How does a protein grip a surface that is mostly charge? The site in question, on a DUF86 domain-containing protein from Methanosarcinales, was a helical face crowded with glutamates and aspartates, with an arginine and a few aliphatic side chains among them. Charged groups are well solvated, so a binder that covers them has to replace the water it displaces with suitable partners. Our binder was a nanobody, numbered here sequentially along its chain rather than by an antibody scheme. Every structure, and every gain, loss or lack of change described here, was estimated by computation and not measured.

The target sequence: MEIDQDVIESKLDIIERNLEFLDEFEYTDSEEFLGSYRGVQAAKYSLLEITECCIDIASHIIAVKSMGRAEEYRGMFHLLGEKGVIEKDLAERLGDLAGFRNLLVHRYGDVDNAVVLEMIQSELADVVEFERAVVRFVDRGQ

The starting nanobody: QVQLVESGGGLVQAEGSLRLSCLVSGDISDVLRIGWYRQAPGKQREFVARIYVWLPPRYADSVRGRFTISKDNSKKTLYLQMGSLQPEDTAVYYCRLSDRSSYWGQGTQVTVSS

Predicted starting complex, target first:
Amino acid sequence: MEIDQDVIESKLDIIERNLEFLDEFEYTDSEEFLGSYRGVQAAKYSLLEITECCIDIASHIIAVKSMGRAEEYRGMFHLLGEKGVIEKDLAERLGDLAGFRNLLVHRYGDVDNAVVLEMIQSELADVVEFERAVVRFVDRGQ
Amino acid sequence: QVQLVESGGGLVQAEGSLRLSCLVSGDISDVLRIGWYRQAPGKQREFVARIYVWLPPRYADSVRGRFTISKDNSKKTLYLQMGSLQPEDTAVYYCRLSDRSSYWGQGTQVTVSS
Repeated sequence: MEIDQDVIESKLDIIERNLEFLDEFEYTDSEEFLGSYRGVQAAKYSLLEITECCIDIASHIIAVKSMGRAEEYRGMFHLLGEKGVIEKDLAERLGDLAGFRNLLVHRYGDVDNAVVLEMIQSELADVVEFERAVVRFVDRGQ
Repeated sequence: QVQLVESGGGLVQAEGSLRLSCLVSGDISDVLRIGWYRQAPGKQREFVARIYVWLPPRYADSVRGRFTISKDNSKKTLYLQMGSLQPEDTAVYYCRLSDRSSYWGQGTQVTVSS
């Protein structure tokens, strides 16, 4: 089976739109962020959309390339690391992002909003690195 | 720091053409994504066209078939060839480069008169 390039690019576009939105928080201090309920809620949802798109891309690649089974989202990124789609250290960091996504989905009220800001300001580089690895994989699989 | 400088905007009649340029201060051959956005007065900035590295260009539905994005890596320049221009294409056009860091140009005005 072949990678559906339209599916991949659709997810990349959603990631890009949310990364563009989150750029407004790049230099926001913690007090300003925490004082904006609307900003906090929007940022949390944008992070959720980004992490969902990363998971969707991983799931698509695993299924289409018959790479095996993953029991949880973290295992999906580990499997991509084992199969050489992404670097193994990136796979570990994306696994941590998947853990944070689970908190957003299942423990929304328990999420420390200062950690949300930290994720925006320091951890989104891993998403960009993932996007680059995916683009390279799609290109070479053609 | 990467700098982006747009040029080529101006006043043009409906159905006319323009070519926008974006000169980049750094290498663009391996940039993850580079593209064009636009903002009409009183509206939010919107996507126009984008190149993901090595992949075919993508376009907003409103410009598909009328606009063509391309880049010349040796000249460090991104282009937007705009054809069949309509009054609703009137906007400030911005170049964006997004990789590990995101950069915007200052924009170039395009005005399409009827």

In the starting model, the nanobody's R33, R50, R58 and R96 faced an acidic strip formed by the target's E9, D13, E16 and D23. Binder residues D30 and D99 held the target's R132, while L32, W54 and L55 supplied nonpolar packing. This design was the first reference, and any variant that scored above the reference took its place.

## Variant 1: positions 33, 53 and 98

R33→Y + V53→L + S98→L scored far below the reference. In CDR1, R33 had formed salt bridges with the target's E16 and E131, whereas V53 in CDR2 and S98 in CDR3 had only grazed V135 and E16, respectively. The variant had no reliable placement on the target, so there were no new contacts to inspect, and the loss could not be assigned to any one mutation.

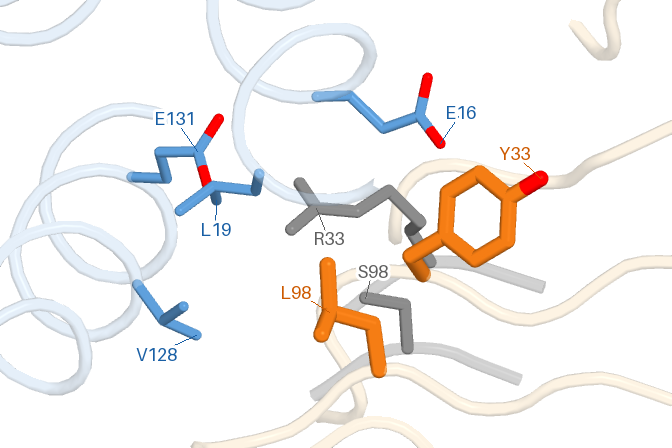
R33→Y and S98→L are shown near target E16, L19, V128 and E131, with old side chains in gray, new ones in orange and target residues in blue. These views use one predicted model apiece and draw its polar contacts as dashes; the text follows the consensus of the predictions, so the two can differ.

## Variant 2: positions 32, 100 and 102

With L32→V + R100→W + S102→A, predicted affinity was much lower. The binder's L32 had rested against target E131 and R132, R100 had paired with E129, and S102 had hydrogen-bonded to D23. The mutations shortened a nonpolar side chain, removed a charge and deleted a hydroxyl. Any of these might have mattered, and no dependable model of the complex emerged to distinguish them.

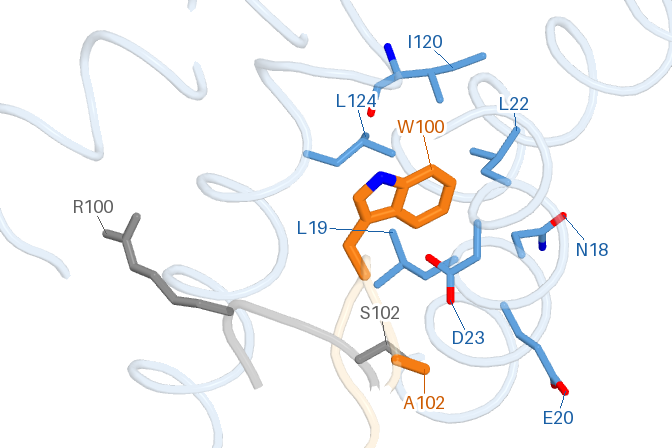
R100→W and S102→A, laid onto the earlier design's pose, are shown with target residues including L19, E20, D23 and L124.

## Variant 3: position 55

L55→R made computed binding go down sharply. Arginine might seem a natural choice for an acidic target, but this CDR2 leucine had packed against the target's V135 as well as E9. The variant's binding geometry was uncertain. A reasonable inference was that this spot called for nonpolar surface, which a charged guanidinium supplied poorly.

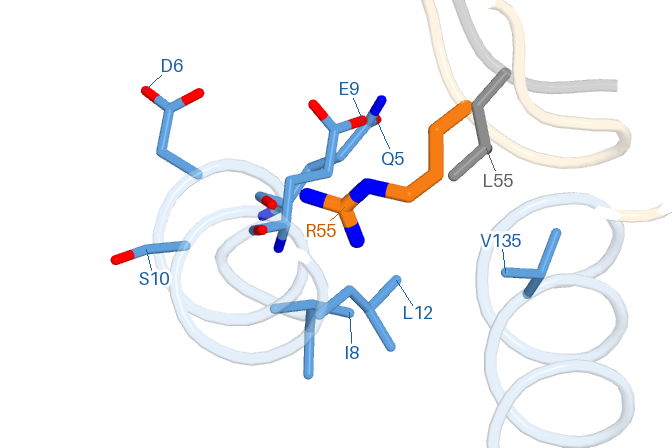
L55→R, laid onto the earlier design's pose, is shown near target Q5, E9, L12 and V135.

## Variant 4: position 100

R100→K was predicted to bind more weakly. The CDR3 arginine had made a salt bridge with the target's E129. Lysine kept the charge, but it is shorter and has fewer hydrogen-bond donors. That may have mattered, although the complex was modelled too uncertainly to show what became of the pair.

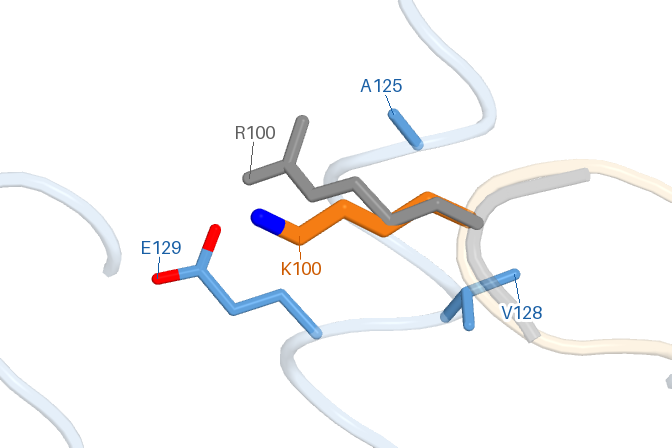
R100→K is shown with target A125, V128 and E129.

## Variant 5: position 99

The predicted effect of D99→T was strongly negative. This CDR3 aspartate had formed a salt bridge with R132, the positive residue in the target's otherwise acidic site. Threonine can hydrogen-bond but cannot balance a charge, and the variant found no convincing pose. Losing that ion pair was the likely cause.

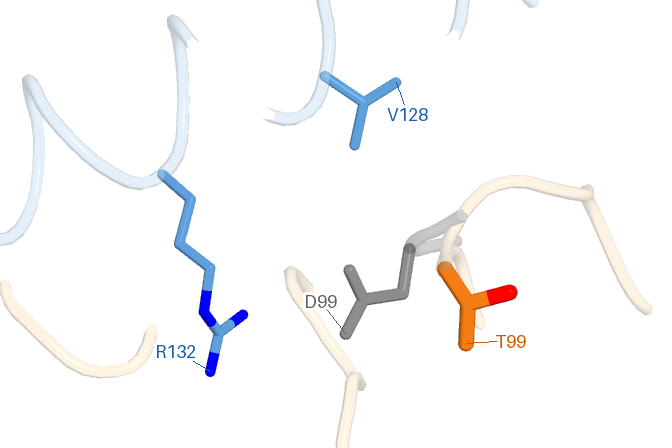
D99→T, laid onto the earlier design's pose, is shown beside target V128 and R132.

## Variant 6: positions 30, 55 and 102

D30→G + L55→Y + S102→E scored well below the reference. The binder's D30 had made a backbone hydrogen bond with target R132, L55 had lain against E9 and V135, and S102 had bonded to D23. Glycine could have loosened CDR1, tyrosine brought a hydroxyl to a packing position, and glutamate risked repelling D23. With three mutations and no trustworthy structure, these remained possibilities.

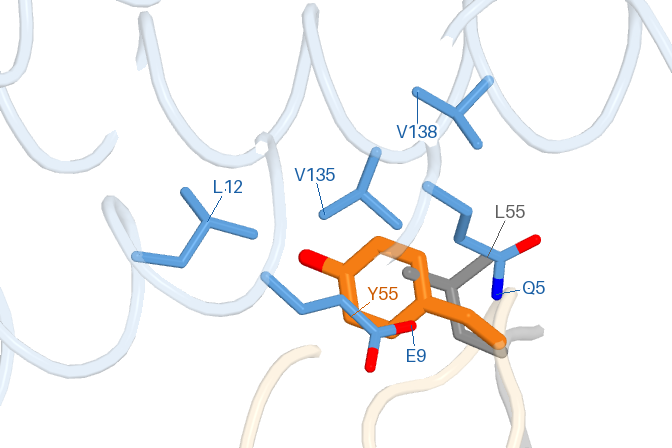
L55→Y, laid onto the earlier design's pose, is shown with target Q5, E9, L12, V135 and V138.

## Variant 7: position 58

For R58→Y, computed binding fell steeply. The CDR2 arginine had packed against the target's E9 and formed salt bridges with both E9 and D13. The variant could not be placed with confidence, but a neutral ring was presumably a poor substitute for a cation between two carboxylates.

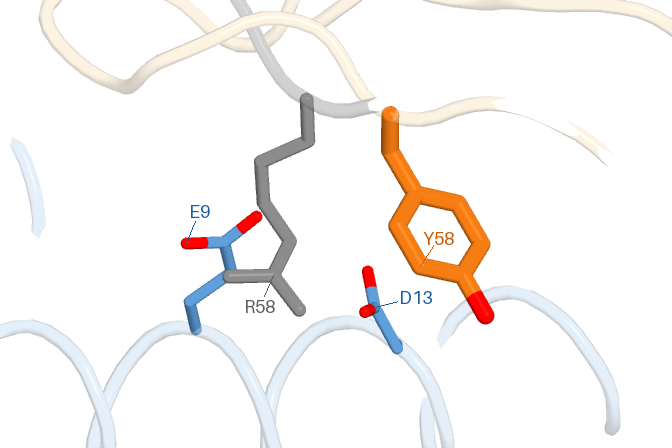
R58→Y is shown next to target E9 and D13.

## Variant 8: position 56

P56→E scored above the reference and replaced it. The CDR2 proline had only brushed the target's Q5 and E9, and the glutamate likewise just skimmed E9. Nearby, the binder's Y52 gained a hydrogen bond to the backbone of target D13. The new side chain's own contacts did not explain the improvement. Perhaps removing the proline let the loop settle differently.

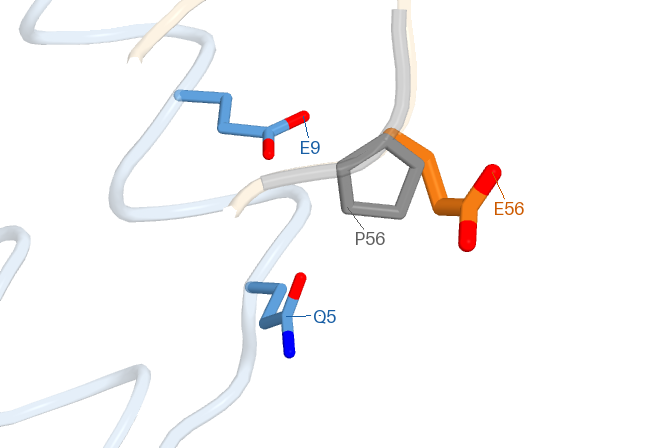
P56→E is shown alongside target Q5 and E9.

## Variant 9: position 98

S98→L, now made on its own, gave a much lower predicted affinity. In the new reference, the serine hydrogen-bonded to the target's E16. Leucine could not do so, and would have set a larger, nonpolar group beside a carboxylate. No reliable complex was obtained. This mutation might therefore have contributed to the loss in variant 1, although the reference had changed since then.

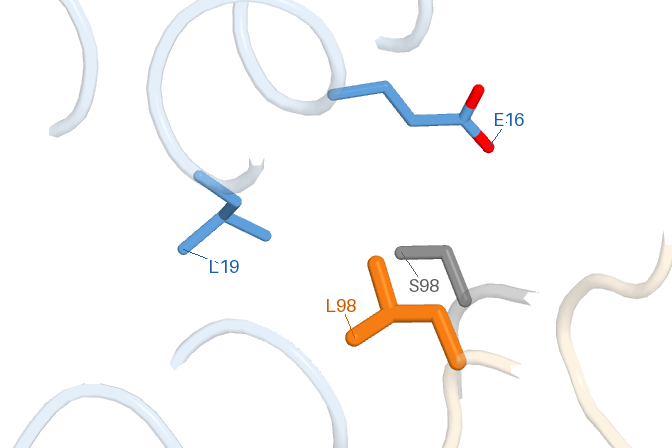
S98→L is shown near target E16 and L19.

## Variant 10: positions 33, 54 and 55

R33→Y + W54→G + L55→F was predicted to bind more tightly, and all three mutations were carried forward. Y33 still packed against the target's E16, without the arginine's salt bridges to E16 and E131. G54 gave up the tryptophan's packing on V135, R136 and D139, keeping only a glancing contact with the last. F55 retained the leucine's contacts with E9 and V135 and extended to Q5 and V138.

Elsewhere, binder L32 reached target V135, and R50 gained a salt bridge with E9. The binder's Y52 lost its hydrogen bonds to D13 but packed against E16. The gain belonged to the combination, possibly through better overall packing. Still, it showed that tyrosine at 33, present in variant 1, and an aromatic ring at 55, present in variant 6, could both be accommodated.

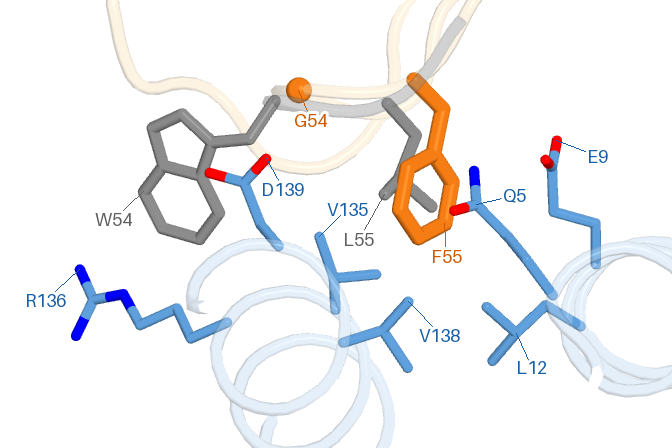
L55→F and W54→G are shown with target Q5, E9, L12, V135, R136, V138 and D139.

## Variant 11: position 58

With R58→K, computed binding went up, and this variant became the reference. By then the arginine had salt bridges with the target's D6, E9 and D13, and it packed on E9. Lysine kept only the bridge to D13. The binder's F55 shifted its packing from target Q5 to L12, while L32 lost touch with V135 and Y52 lost its hydrogen bond to the L12 backbone.

A tally of contacts would not have anticipated this result. Together with the tyrosine in variant 7, it suggested that position 58 needed a positive charge, and that a slimmer cation may have let the loop fit better.

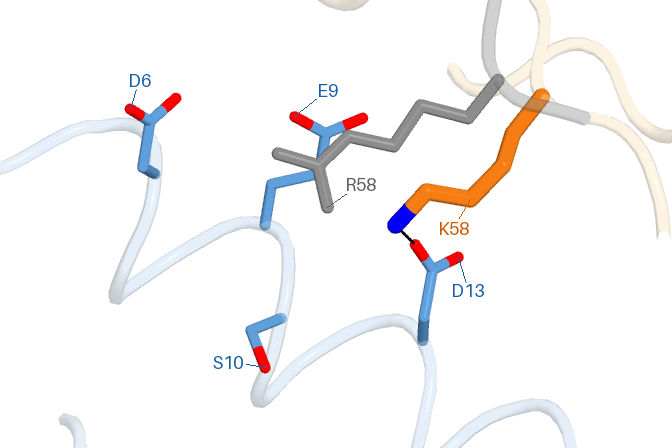
R58→K is shown with target D6, E9, S10 and D13.

## Variant 12: position 33

Y33→A had a large negative predicted effect. The tyrosine had packed against the target's E16, and with only a methyl group left there, the complex was no longer modelled reliably. Arginine and tyrosine had both covered E16, so the shared requirement appeared to be a side chain large enough to reach it.

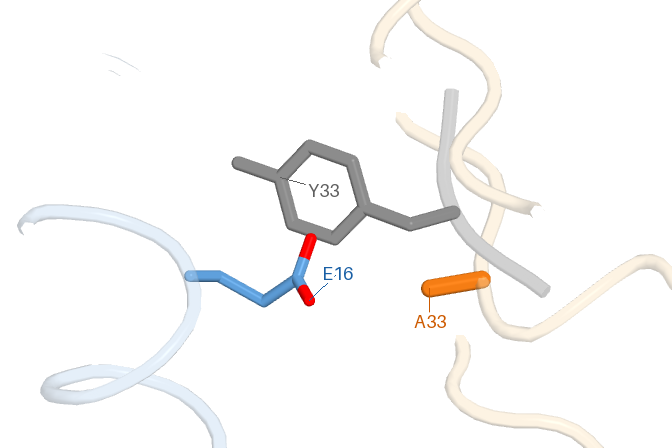
Y33→A is shown beside target E16.

## Variant 13: position 102

S102→K was predicted to bind far more weakly. The serine's hydrogen bond to target D23 gave way to simple packing, with no salt bridge despite the opposite charges. The binder also lost R45's hydrogen bond to the target's E20 backbone, Y52's bond to E131 and F55's packing on L12. New contacts, from L32 to V135 and from Y52 to the backbone of L12 and D13, did not compensate. The long side chain seemed to disturb a fit that a small hydroxyl had suited.

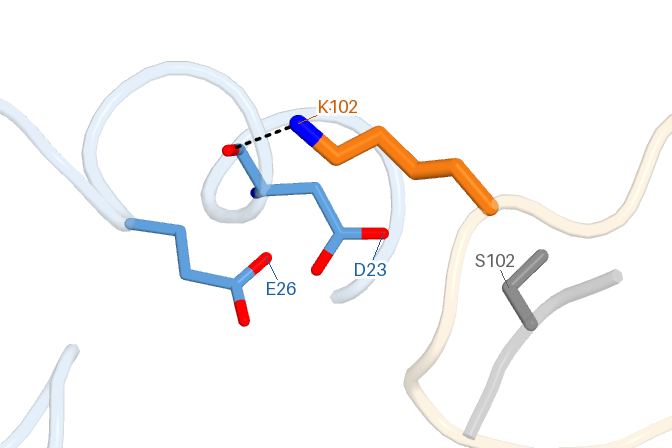
S102→K is shown with target D23 and E26, with the old binder laid onto the new pose.

## Variant 14: position 98

Predicted affinity was lower for S98→R. In place of the serine's hydrogen bond to target E16, arginine made salt bridges with E16 and D23 and packed on L19 and V128. The binder's R100 also regained its bridge to E129. These contacts looked favorable and did not account for the result. Crowding beside the binder's R96, which already paired with E16 and D23, was one possibility. Since leucine had also scored below serine, the position seemed to prefer a small polar residue.

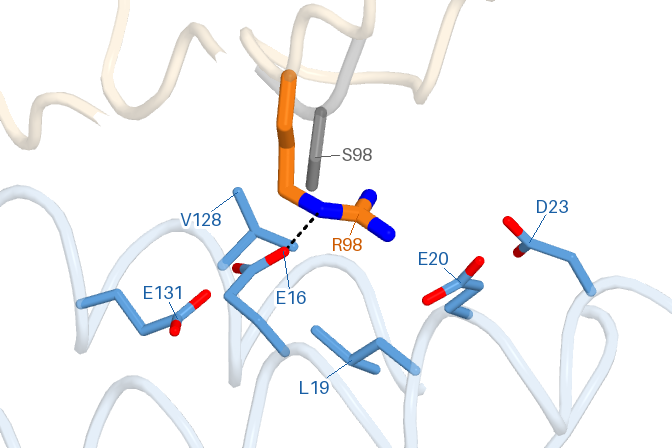
S98→R is shown among target E16, L19, E20, D23, V128 and E131.

## Variant 15: position 54

G54→N sent computed binding down. Glycine had made no persistent contact with the target, whereas asparagine hydrogen-bonded to D139. Binder L32 and F55 also recovered their packing on target V135 and Q5, respectively, and Y52 regained its bond to the L12 backbone. Again, the contacts left the loss unexplained. Glycine may have allowed a loop shape that was harder to adopt with a side chain.

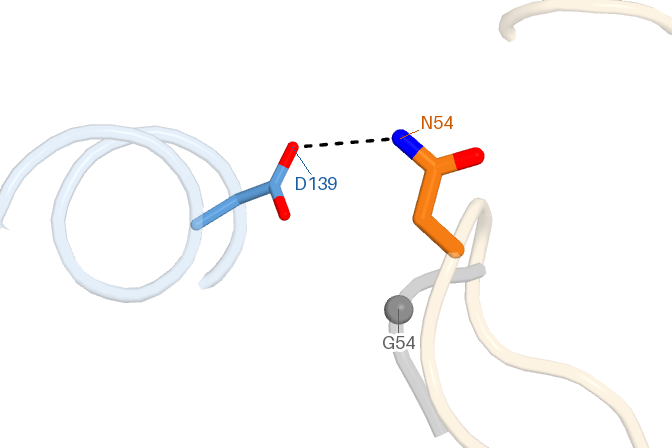
G54→N is shown next to target D139.

## Variant 16: position 30

D30→Y scored far below the reference. The backbone hydrogen bond between this CDR1 position and the target's R132 survived, so the contacts offered no direct explanation. The aspartate's negative charge may have helped near that arginine, or the bulky ring may have been awkward for the loop.

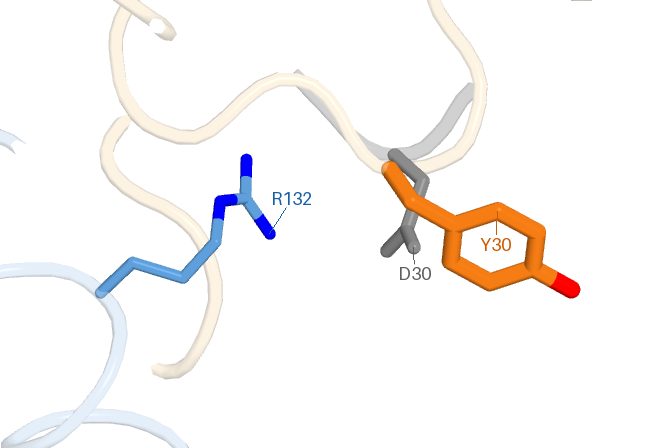
D30→Y is shown beside target R132.

## What the target asked of a binder

The best design was variant 11, carrying R33→Y + W54→G + L55→F + P56→E + R58→K. It was predicted to bind much more tightly than the starting nanobody, and its interface was modelled with confidence.

The final sequence: QVQLVESGGGLVQAEGSLRLSCLVSGDISDVLYIGWYRQAPGKQREFVARIYVGFEPKYADSVRGRFTISKDNSKKTLYLQMGSLQPEDTAVYYCRLSDRSSYWGQGTQVTVSS

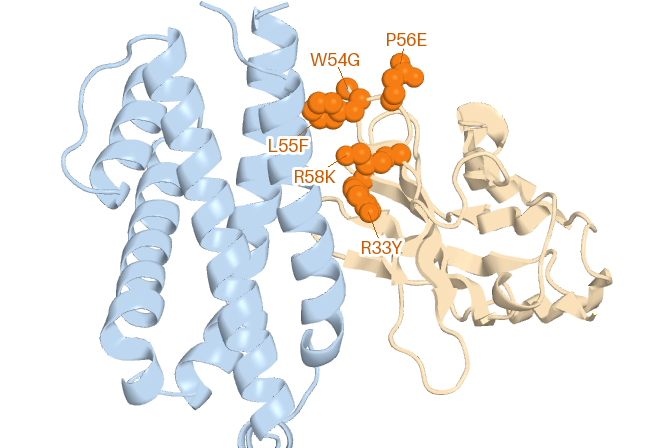
The whole final complex is shown with the target in pale blue, the binder in pale orange and the side chains that differ from the start as orange spheres.

The predictions favored cations at particular places along the target's acidic strip: binder R50 against E9 and D13, K58 against D13, and R96 against E16 and D23. The framework added R45, Y37 and W104 around target E20, although these, like R50 and R96, were never varied. At the target's R132, the predictions favored keeping the binder's D30 and D99, and at nearby position 100 they preferred arginine to lysine.

Packing came from binder L32 on target E131 and R132, Y33 on E16, Y52 on L12 and E16, and F55 on E9 and L12. Position 33 appeared to need bulk, and position 55 a nonpolar side chain. Small residues were favored elsewhere, with serines at 98 and 102 to hydrogen-bond to E16 and D23, and glycine rather than asparagine at 54. At the edge of the interface, glutamate was preferred to proline at 56.

The things to avoid were removing the charge at 30, 58 or 99, trimming 33 to alanine, enlarging the two serines, and adding cations simply because the target was acidic. New positive charges at 55, 98 and 102 all lowered predicted affinity, even when they made new salt bridges.